The target is a 2Fe-2S ferredoxin-type domain-containing protein from Bacteroidota. Its site consists mostly of loops, with small helix and strand contributions, and the binder is an antibody Fv.

Target sequence: MNMKEKNPPTEAEKLDSVQVTLTLNGNTKHIQWNKQMPLLDAILNAGIDVPYSCCRGNCGTCVCKLEEGEVRLRRNFVLSEIHLRQGLILACVSAPISKSIKINYDQLY

Starting design: VH: QVQLVQSGAEVKKPGSSVKVSCKASGYTFSRHRMSWVRQAPGQGLEWIGGIVPVIDFANYNAKFQGRVTITVDKSTTTAYMELSSLRSEDTAVYFCARESGHGGAGNLDVWGQGTTVTVSS VL: DIQMTQSPSSLSASVGDRVTITCKASQSVGSMLAWYQQKPGKAPKFLIYAASKNGSGVPDRFSGSGSGTDFTLTISSLQPEDFATYFCQQFEDIQYTFGQGTKLEIK

Predicted complex (target, then binder):
């Protein structure tokens, strides 16, 4: 499928976005994640109230669990190798790799 | 129903250490960052540091870096703040406070009753 | 660190008065600002989050406004239980800082 027509931002954005399934307070929500922004920004733009503070990867407040898919952390001063192997990510500095991800704010272990 | 209960008052000599506890109940302890704030007599509020329990990661006010350690025991839902090399100017009431999930994490929506630490010779 | 400066440092008012307390940040904090009420010998009480939203159980006579560097707490009709010290706090940066406080006294 040719997704890089120069063009209607709406169409290109739909084809160039990541599908996010998010669990928060026992509820499942579905949002589209524009690759031009960190994961946290996409969640907040969808009106979902999740924890954050520094937004720079320095405090750990934006931590959540990545259950499916892959992201890249642009910065990480907080999560150890063990945390990363457990699937923990920092939403505020997460950049997309996969076309869809599942994240969980309720069960981080 | 959300409650933070702190340990009792302490009288300490200069150069010693104090460790204050904060027992949390009524909420999912691991999902909320816990901060510590102090107030010297007649003075304002000063943030000491905070901890994200699920990842056991603490940040500190640079003023206290090297003298303060904040920890948690997730099994007892208790936070601790230890301040070493005490000086008379460390005399204050020390509060634990839970960070809210509304509008960002840094809003301190539930506070402990405070623990008075007096440092005197 | 982001410096938070409150005005006035103290004020006297009567029951029923409308009072305003201001808080100025040394750099923009967006809407990442909270207000607290503290009575003598007690822990601070959470009033306002995100600059303008009332915490649970906070009476409608309390309101917050502002964004960026300039913020205001307003009590529209002062009640006897409102005599206390009020603090603003920024949380845009992880190095949380508080204003020095505004003491509101009964006239």
């Amino acid at each position: 499928m040719n997704m890089k027509e120069k063009n209607p931002p709406t169409e290109a954005e739909k084809l160039d976005s990541v599908q996010v399934t998010l669990t928060l307070n026992g509820n499942t929500k579905h949002i589209q994640w524009n690759k031009q922004m960190p994961l946290l920004d996409a969640i907040l733009n969808a009106g979902i109230d999740v924890p954050y503070s520094c937004c720079r990867g320095n405090c750990g407040t934006c931590v959540c669990k990545l259950e499916e898919g892959e992201v890249r952390l642009r910065r990480n001063f907080v999560l150890s190798e063990i945390h990363l192997r457990q699937g923990l990510i920092l939403a505020c500095v997460s950049a997309p790799i996969s076309k869809s991800i599942k994240i969980n704010y309720d069960q981080l272990y | 129903q959300v409650q933070l209960v702190q340990s009792g008052a302490e009288v300490k000599k200069p150069g010693s250490s104090v460790k204050v506890s904060c027992k949390a109940s009524g909420y999912t302890f691991s999902r909320h960052r816990m901060s510590w704030v102090r107030q010297a007599p007649g003075q304002g509020l000063e943030w000491i540091g905070g901890i994200v329990p699920v990842i056991d990661f603490a940040n500190y006010n640079a003023k206290f870096q090297g003298r303060v350690t904040i920890t948690v025991d997730k099994s007892t839902t208790t936070a601790y703040m230890e301040l070493s090399s005490l000086r008379s100017e460390d005399t204050a009431v020390y509060f634990c406070a839970r960070e809210s999930g509304h509008g960002g994490a840094g809003n301190l929506d539930v506070w402990g009753q405070g623990t008075t630490v007096t440092v005197s010779s | 660190d982001i410096q938070m400066t409150q005005s006035p440092s103290s004020l006297s008012a009567s029951v029923g008065d409308r009072v305003t307390i201001t808080c100025k940040a040394s750099q923009s904090v967006g809407s990442m600002l909270a207000w607290y009420q503290q009575k003598p010998g007690k822990a601070p009480k959470f009033l306002i989050y995100a600059a303008s939203k009332n915490g649970s159980g906070v009476p409608d006579r309390f309101s917050g406004s502002g964004s960026g560097t300039d913020f205001t707490l307003t009590i529209s009709s002062l009640q006897p239980e409102d005599f206390a010290t009020y603090f603003c706090q920024q949380f845009e940066d992880i190095q949380y800082t508080f204003g020095q406080g505004t003491k509101l006294e009964i006239k």

Binder residues are marked HC (heavy chain) or LC (light chain), and unmarked residues are the target's. Numbering is sequential along each chain. Each variant is made from and compared with the template, the best design so far. All structures and binding outcomes here are computed predictions, with no measurements behind them.

Q: What does HC p.Val52Gly/p.Gly103Glu/p.Ala105Ile do across CDR-H2 and CDR-H3?

A: It is predicted to diminish binding greatly. In the template, HC Val52 rests on Gly60, the HC Gly103 backbone hydrogen-bonds to Asp49, and HC Ala105 meets Thr61 while bonding backbone to backbone with Tyr52. The variant cannot be placed reliably and is dropped. Lost packing or a crowded CDR-H3 could be responsible.

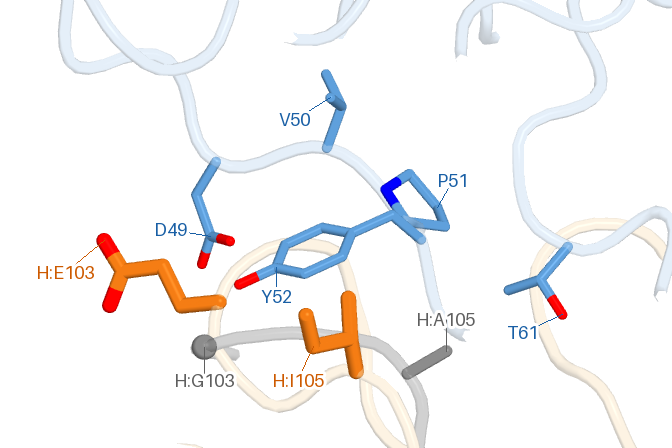
HC p.Gly103Glu/p.Ala105Ile overlaid on the template's pose near Asp49, Tyr52 and Thr61, with old side chains gray, new ones orange and target residues blue. Dashes in these pictures mark polar contacts in a single prediction; the description keeps to bonds found in a majority of the models.

Q: How does HC p.Arg31Lys/p.Gly103Ile fare together with LC p.Tyr96Phe?

A: Predicted binding is sharply diminished, and the template stays. HC Arg31 in CDR-H1 starts with a hydrogen bond to Asn25 and a salt bridge to Asp106, while LC Tyr96 in CDR-L3 only grazes Ser53. No dependable complex emerges afterward. Lysine keeps the charge but lacks arginine's hydrogen-bonding geometry, and isoleucine may restrict the backbone that bonds to Asp49.

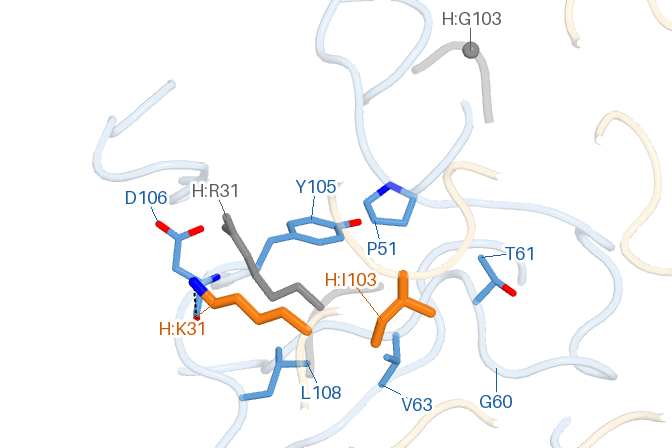
HC p.Arg31Lys/p.Gly103Ile with target residues including Pro51, Val63 and Asp106.

Q: What follows from LC p.Met32Glu/p.Ile94Leu/p.Tyr96Phe?

A: Predicted binding is about the same, so nothing is kept. LC position 32 in CDR-L1 gives up its packing against Tyr52, and LC position 96 its faint contact with Ser53. LC Leu94 retains isoleucine's contact with Cys59 and adds Asn58. The HC Gly103 bond to Asp49 also disappears, suggesting that these losses are either minor or offset.

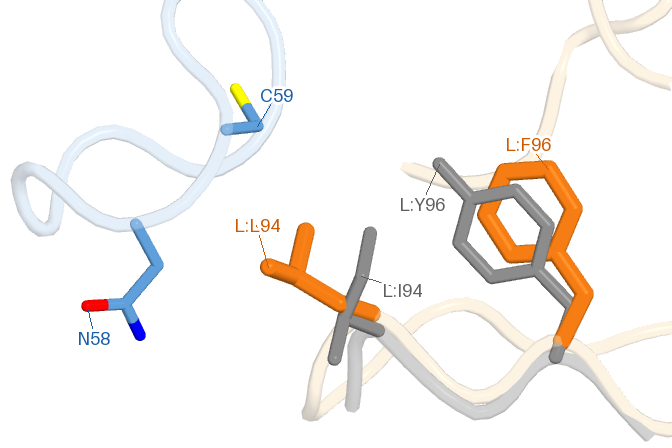
LC p.Ile94Leu/p.Tyr96Phe beside Asn58 and Cys59, with the template overlaid on the variant's pose.

Q: What is the effect of HC p.Asn59Tyr in CDR-H2?

A: This substitution is predicted to diminish binding severely and is discarded. HC Asn59 hydrogen-bonds to the Asn58 backbone and lies against Cys59, whereas the tyrosine variant has no convincing placement. A compact amide probably fits this loop where a long aromatic side chain cannot.

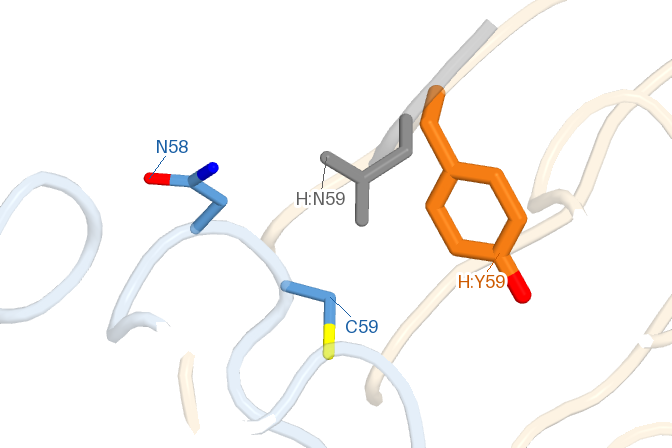
HC p.Asn59Tyr beside Asn58 and Cys59.

Q: What does HC p.Val54Ile do in the same loop?

A: It is predicted to boost binding and enters the template. Valine contacts Leu108 and Tyr109; isoleucine stays against Leu108 and engages Tyr109 through a backbone hydrogen bond. HC Arg31 trades its Asn25 bond for one to the Val63 backbone, HC Ile55 reaches Val63, and LC Ile94 reaches Asn58. The larger hydrophobic side chain may reseat the binder more snugly.

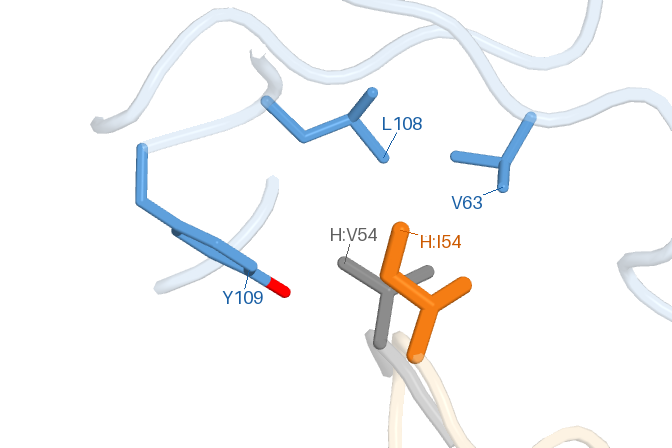
HC p.Val54Ile with Val63, Leu108 and Tyr109.

Q: How does HC p.Arg31Lys/p.Phe57Thr/p.Gly104Asn compare?

A: Modelled binding is greatly diminished, leaving the template in place. Beforehand, HC Arg31 bonds to the Val63 backbone, HC Phe57 covers Cys59 and Val78, and HC Gly104 brushes Tyr52. The variant's arrangement is uncertain. Losing the arginine, the ring or glycine's flexibility could each matter.

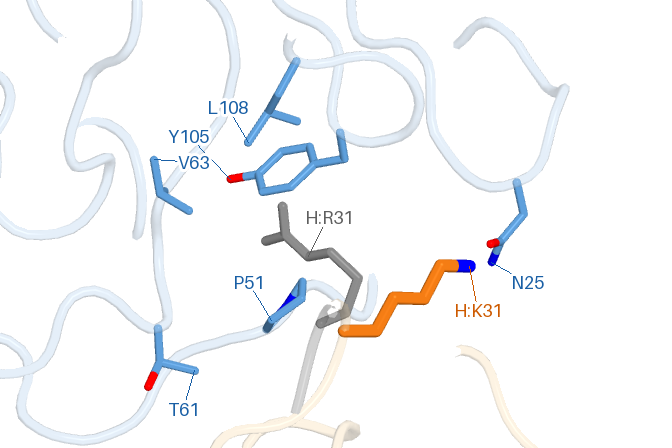
HC p.Arg31Lys overlaid on the template's pose near Asn25, Val63 and Tyr105.

Q: What happens with LC p.Ile94Tyr in CDR-L3?

A: It is predicted to diminish binding markedly and is set aside. Isoleucine contacts Asn58 and Cys59, but tyrosine keeps only Asn58. HC Arg31 and HC Ile55 lose Val63, although HC Ile54 gains packing against Tyr109. In this template, the bulky ring may shift the whole binder.

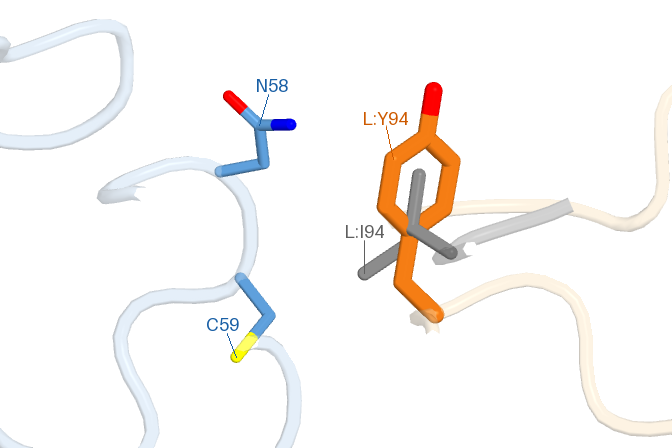
LC p.Ile94Tyr next to Asn58 and Cys59.

Q: What comes of HC p.Ala105Gly in CDR-H3?

A: Computed binding is essentially unchanged, so alanine stays. It only skims Tyr52 in this template, while glycine forms a hydrogen bond between their backbones. Added flexibility may cancel the value of that bond.

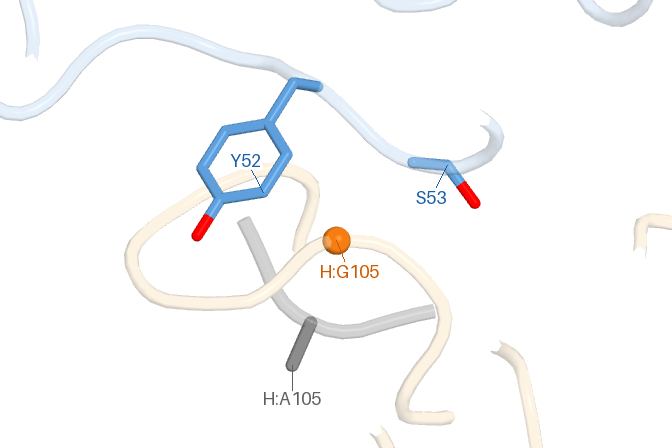
HC p.Ala105Gly near Tyr52 and Ser53.

Q: How does HC p.Val52Leu/p.His102Gly/p.Gly106Leu fare?

A: The combination is predicted to boost binding and is carried forward. HC Leu52 maintains the Gly60 contact. HC Gly102 surrenders histidine's packing and hydrogen bond with Asp49 and merely grazes Pro51. HC Leu106 turns a marginal approach to Ser53 into packing, and HC Arg31 settles against Pro51. A closer fit may outweigh the loss at Asp49, though no single substitution can be credited.

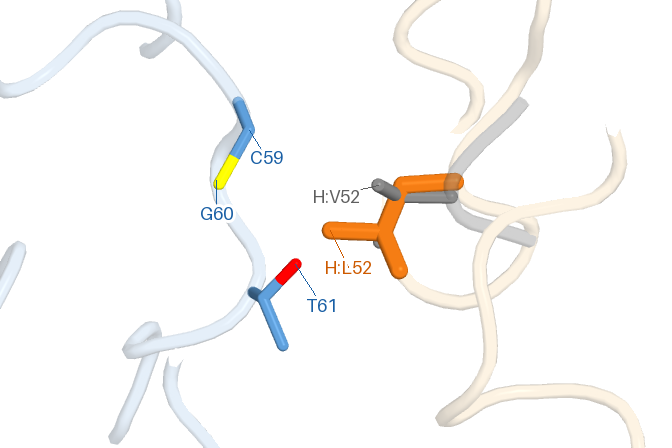
HC p.Val52Leu with Cys59, Gly60 and Thr61.

Q: What does the charge reversal LC p.Glu92Arg do in CDR-L3?

A: Predicted binding holds roughly level, and glutamate is retained. Its salt bridge with Arg56 gives way to neighbouring positive charges, while both side chains pack against Arg56. The contacts do not explain why this costs so little.

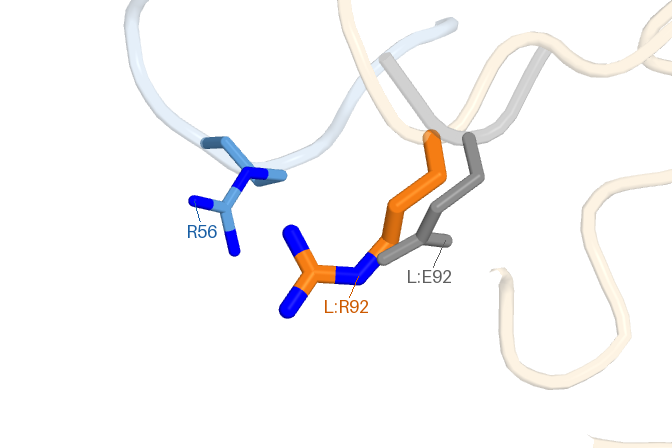
LC p.Glu92Arg beside Arg56.

Q: What results from HC p.Arg31Tyr/p.Ile55Tyr/p.Gly104Met?

A: The set is predicted to diminish binding steeply and is not kept. In the template, HC Arg31 lies on Pro51 and bonds to the Val63 and Tyr105 backbones. HC Ile55 fits against Val63 and His83, with a backbone hydrogen bond to the latter, and HC Gly104 skirts Tyr52. No reliable complex is found for the variant, perhaps because tyrosine cannot reproduce arginine's bonds or the added bulk does not fit.

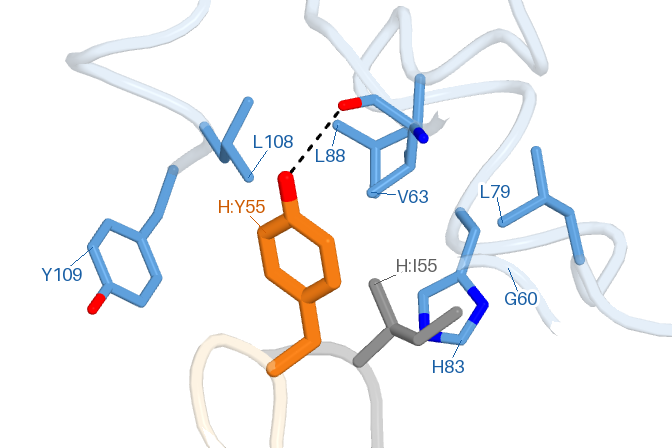
HC p.Ile55Tyr among Val63, Leu79, His83 and Leu88.

Q: What is the outcome of HC p.Arg33Ile/p.Phe57His/p.Ala58Ile/p.Gly101Leu?

A: Predicted binding is boosted, making this the template. HC Ile33 in CDR-H1 presses against Cys59 and Thr61, which arginine hardly reaches. HC Leu101 meets Thr61, whereas glycine has no lasting contact. HC His57 preserves the ring contact with Val78, and HC position 58 remains unengaged. HC Leu52 also gains Thr61, and HC Ala105 gains Ser53. Nonpolar packing around Thr61 plausibly explains the joint benefit.

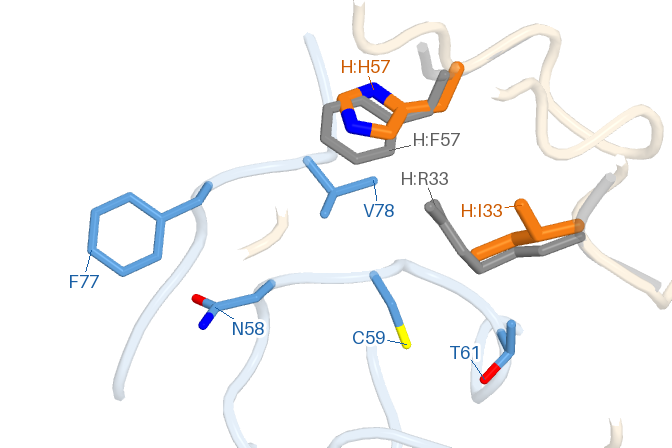
HC p.Arg33Ile/p.Phe57His near Cys59, Thr61 and Val78.

Q: How does LC p.Glu92Arg behave in this template?

A: Here it is predicted to diminish binding, so glutamate stays. Like charges again replace the Arg56 salt bridge, but now there is no packing against Arg56, and HC Ala105 loses Ser53. The cost of the reversal seems to depend on the surrounding interface.

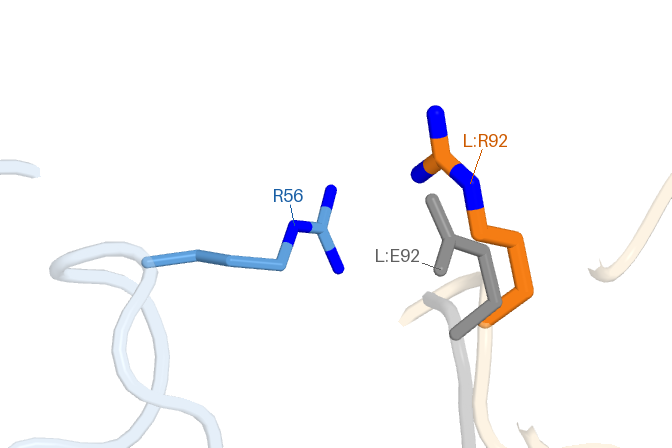
LC p.Glu92Arg with Arg56.

Q: What about LC p.Met32Glu/p.Glu92Arg/p.Ile94Tyr?

A: Modelled binding is comparable, and the template is unchanged. LC Glu32 forms a salt bridge with Arg56, which methionine only brushes. LC Arg92 replaces its own bridge with a backbone hydrogen bond to Arg56, despite their like charges, and LC Tyr94 loses the Cys59 contact. The relocated bridge may compensate for the reversal, but why tyrosine is tolerated here is unclear.

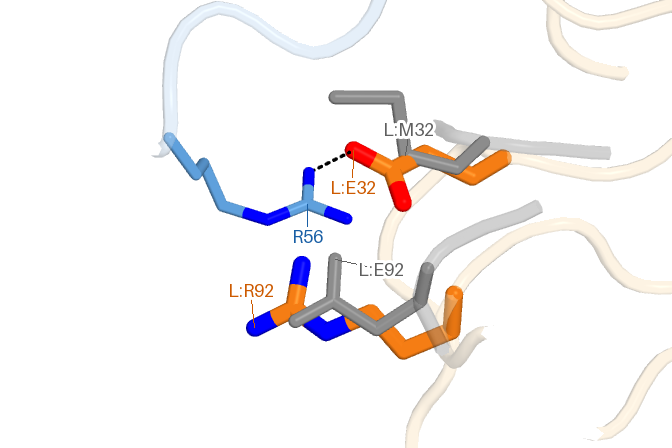
LC p.Met32Glu/p.Glu92Arg around Arg56.

Q: What does HC p.Leu52Pro/p.Ile55Phe/p.Leu101Gln/p.Leu106Ile produce?

A: It is predicted to diminish binding heavily and is dropped. The template sets HC Leu52 against Gly60 and Thr61, HC Ile55 against Val63 and His83, HC Leu101 against Thr61, and HC Leu106 against Ser53. The variant lacks a trustworthy placement. Proline may distort CDR-H2, glutamine adds polarity, and the other substitutions alter shape, but their effects cannot be separated.

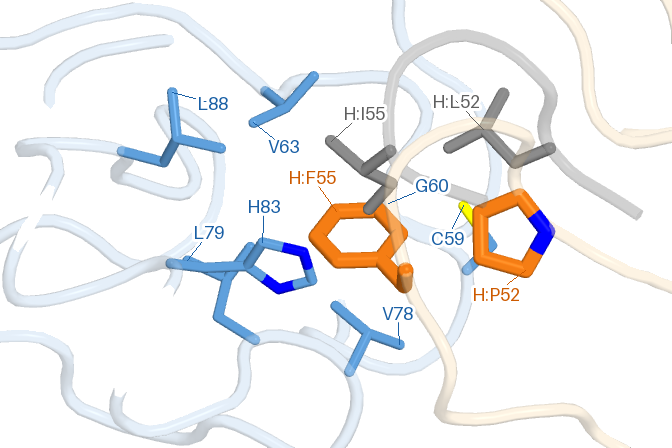
HC p.Leu52Pro/p.Ile55Phe near Gly60, Val63 and His83.

Q: How does HC p.Ala105Gly fare in the current template?

A: Again, predicted binding scarcely moves, and alanine remains. Its packing against Ser53 disappears, and glycine makes no persistent contact, so the methyl group appears dispensable.

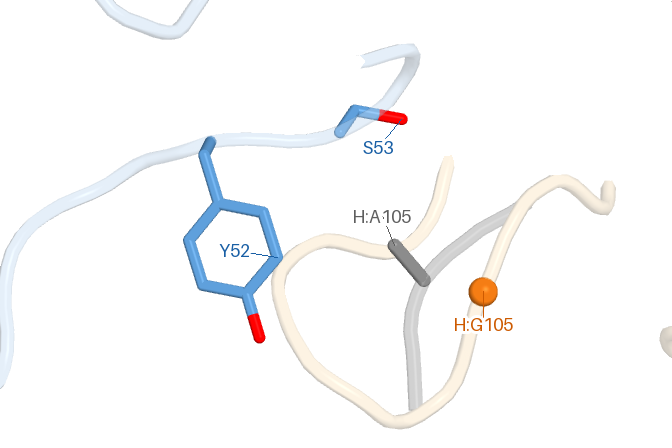
HC p.Ala105Gly beside Tyr52 and Ser53.

The best design overall carries HC p.Arg33Ile/p.Val52Leu/p.Val54Ile/p.Phe57His/p.Ala58Ile/p.Gly101Leu/p.His102Gly/p.Gly106Leu and the original light chain. Together these substitutions are predicted to boost binding greatly over the start, with a confidently modelled interface.

Final design: VH: QVQLVQSGAEVKKPGSSVKVSCKASGYTFSRHIMSWVRQAPGQGLEWIGGILPIIDHINYNAKFQGRVTITVDKSTTTAYMELSSLRSEDTAVYFCARESLGGGALNLDVWGQGTTVTVSS VL: DIQMTQSPSSLSASVGDRVTITCKASQSVGSMLAWYQQKPGKAPKFLIYAASKNGSGVPDRFSGSGSGTDFTLTISSLQPEDFATYFCQQFEDIQYTFGQGTKLEIK

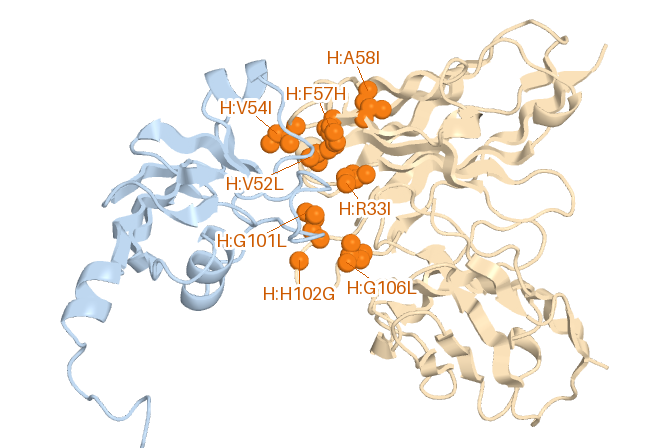
The whole final complex, with the target pale blue, the binder pale orange and side chains that differ from the start as orange spheres.

Against this target, the predictions favor aliphatic packing from the heavy chain: HC Ile33, HC Leu52 and HC Leu101 around Cys59 to Thr61, HC Leu106 on Ser53, HC Ile55 on Val63 and His83, and HC Ile54 on Leu108. Of the retained substitutions, only HC p.Val54Ile is tested alone. They also favor keeping HC Arg31 to bond with the Thr61, Val63 and Tyr105 backbones, a compact amide at HC position 59, and a ring at HC position 57 against Val78. In the final model, HC Gly102 and HC Gly103 offer backbone bonds to Tyr52, HC Glu99 bonds to Ser53, LC Ile94 covers Cys59, and LC Glu92 pairs with Arg56.

The predictions argue against tyrosine at HC position 59. Tyrosine at LC position 94 and arginine at LC position 92 are risks that depend on context. Replacing HC Arg31, enlarging HC Gly103 or HC Gly104, and placing an aromatic at HC position 55 or glycine or proline at HC position 52 also look unfavorable, though that evidence comes only from combined substitutions.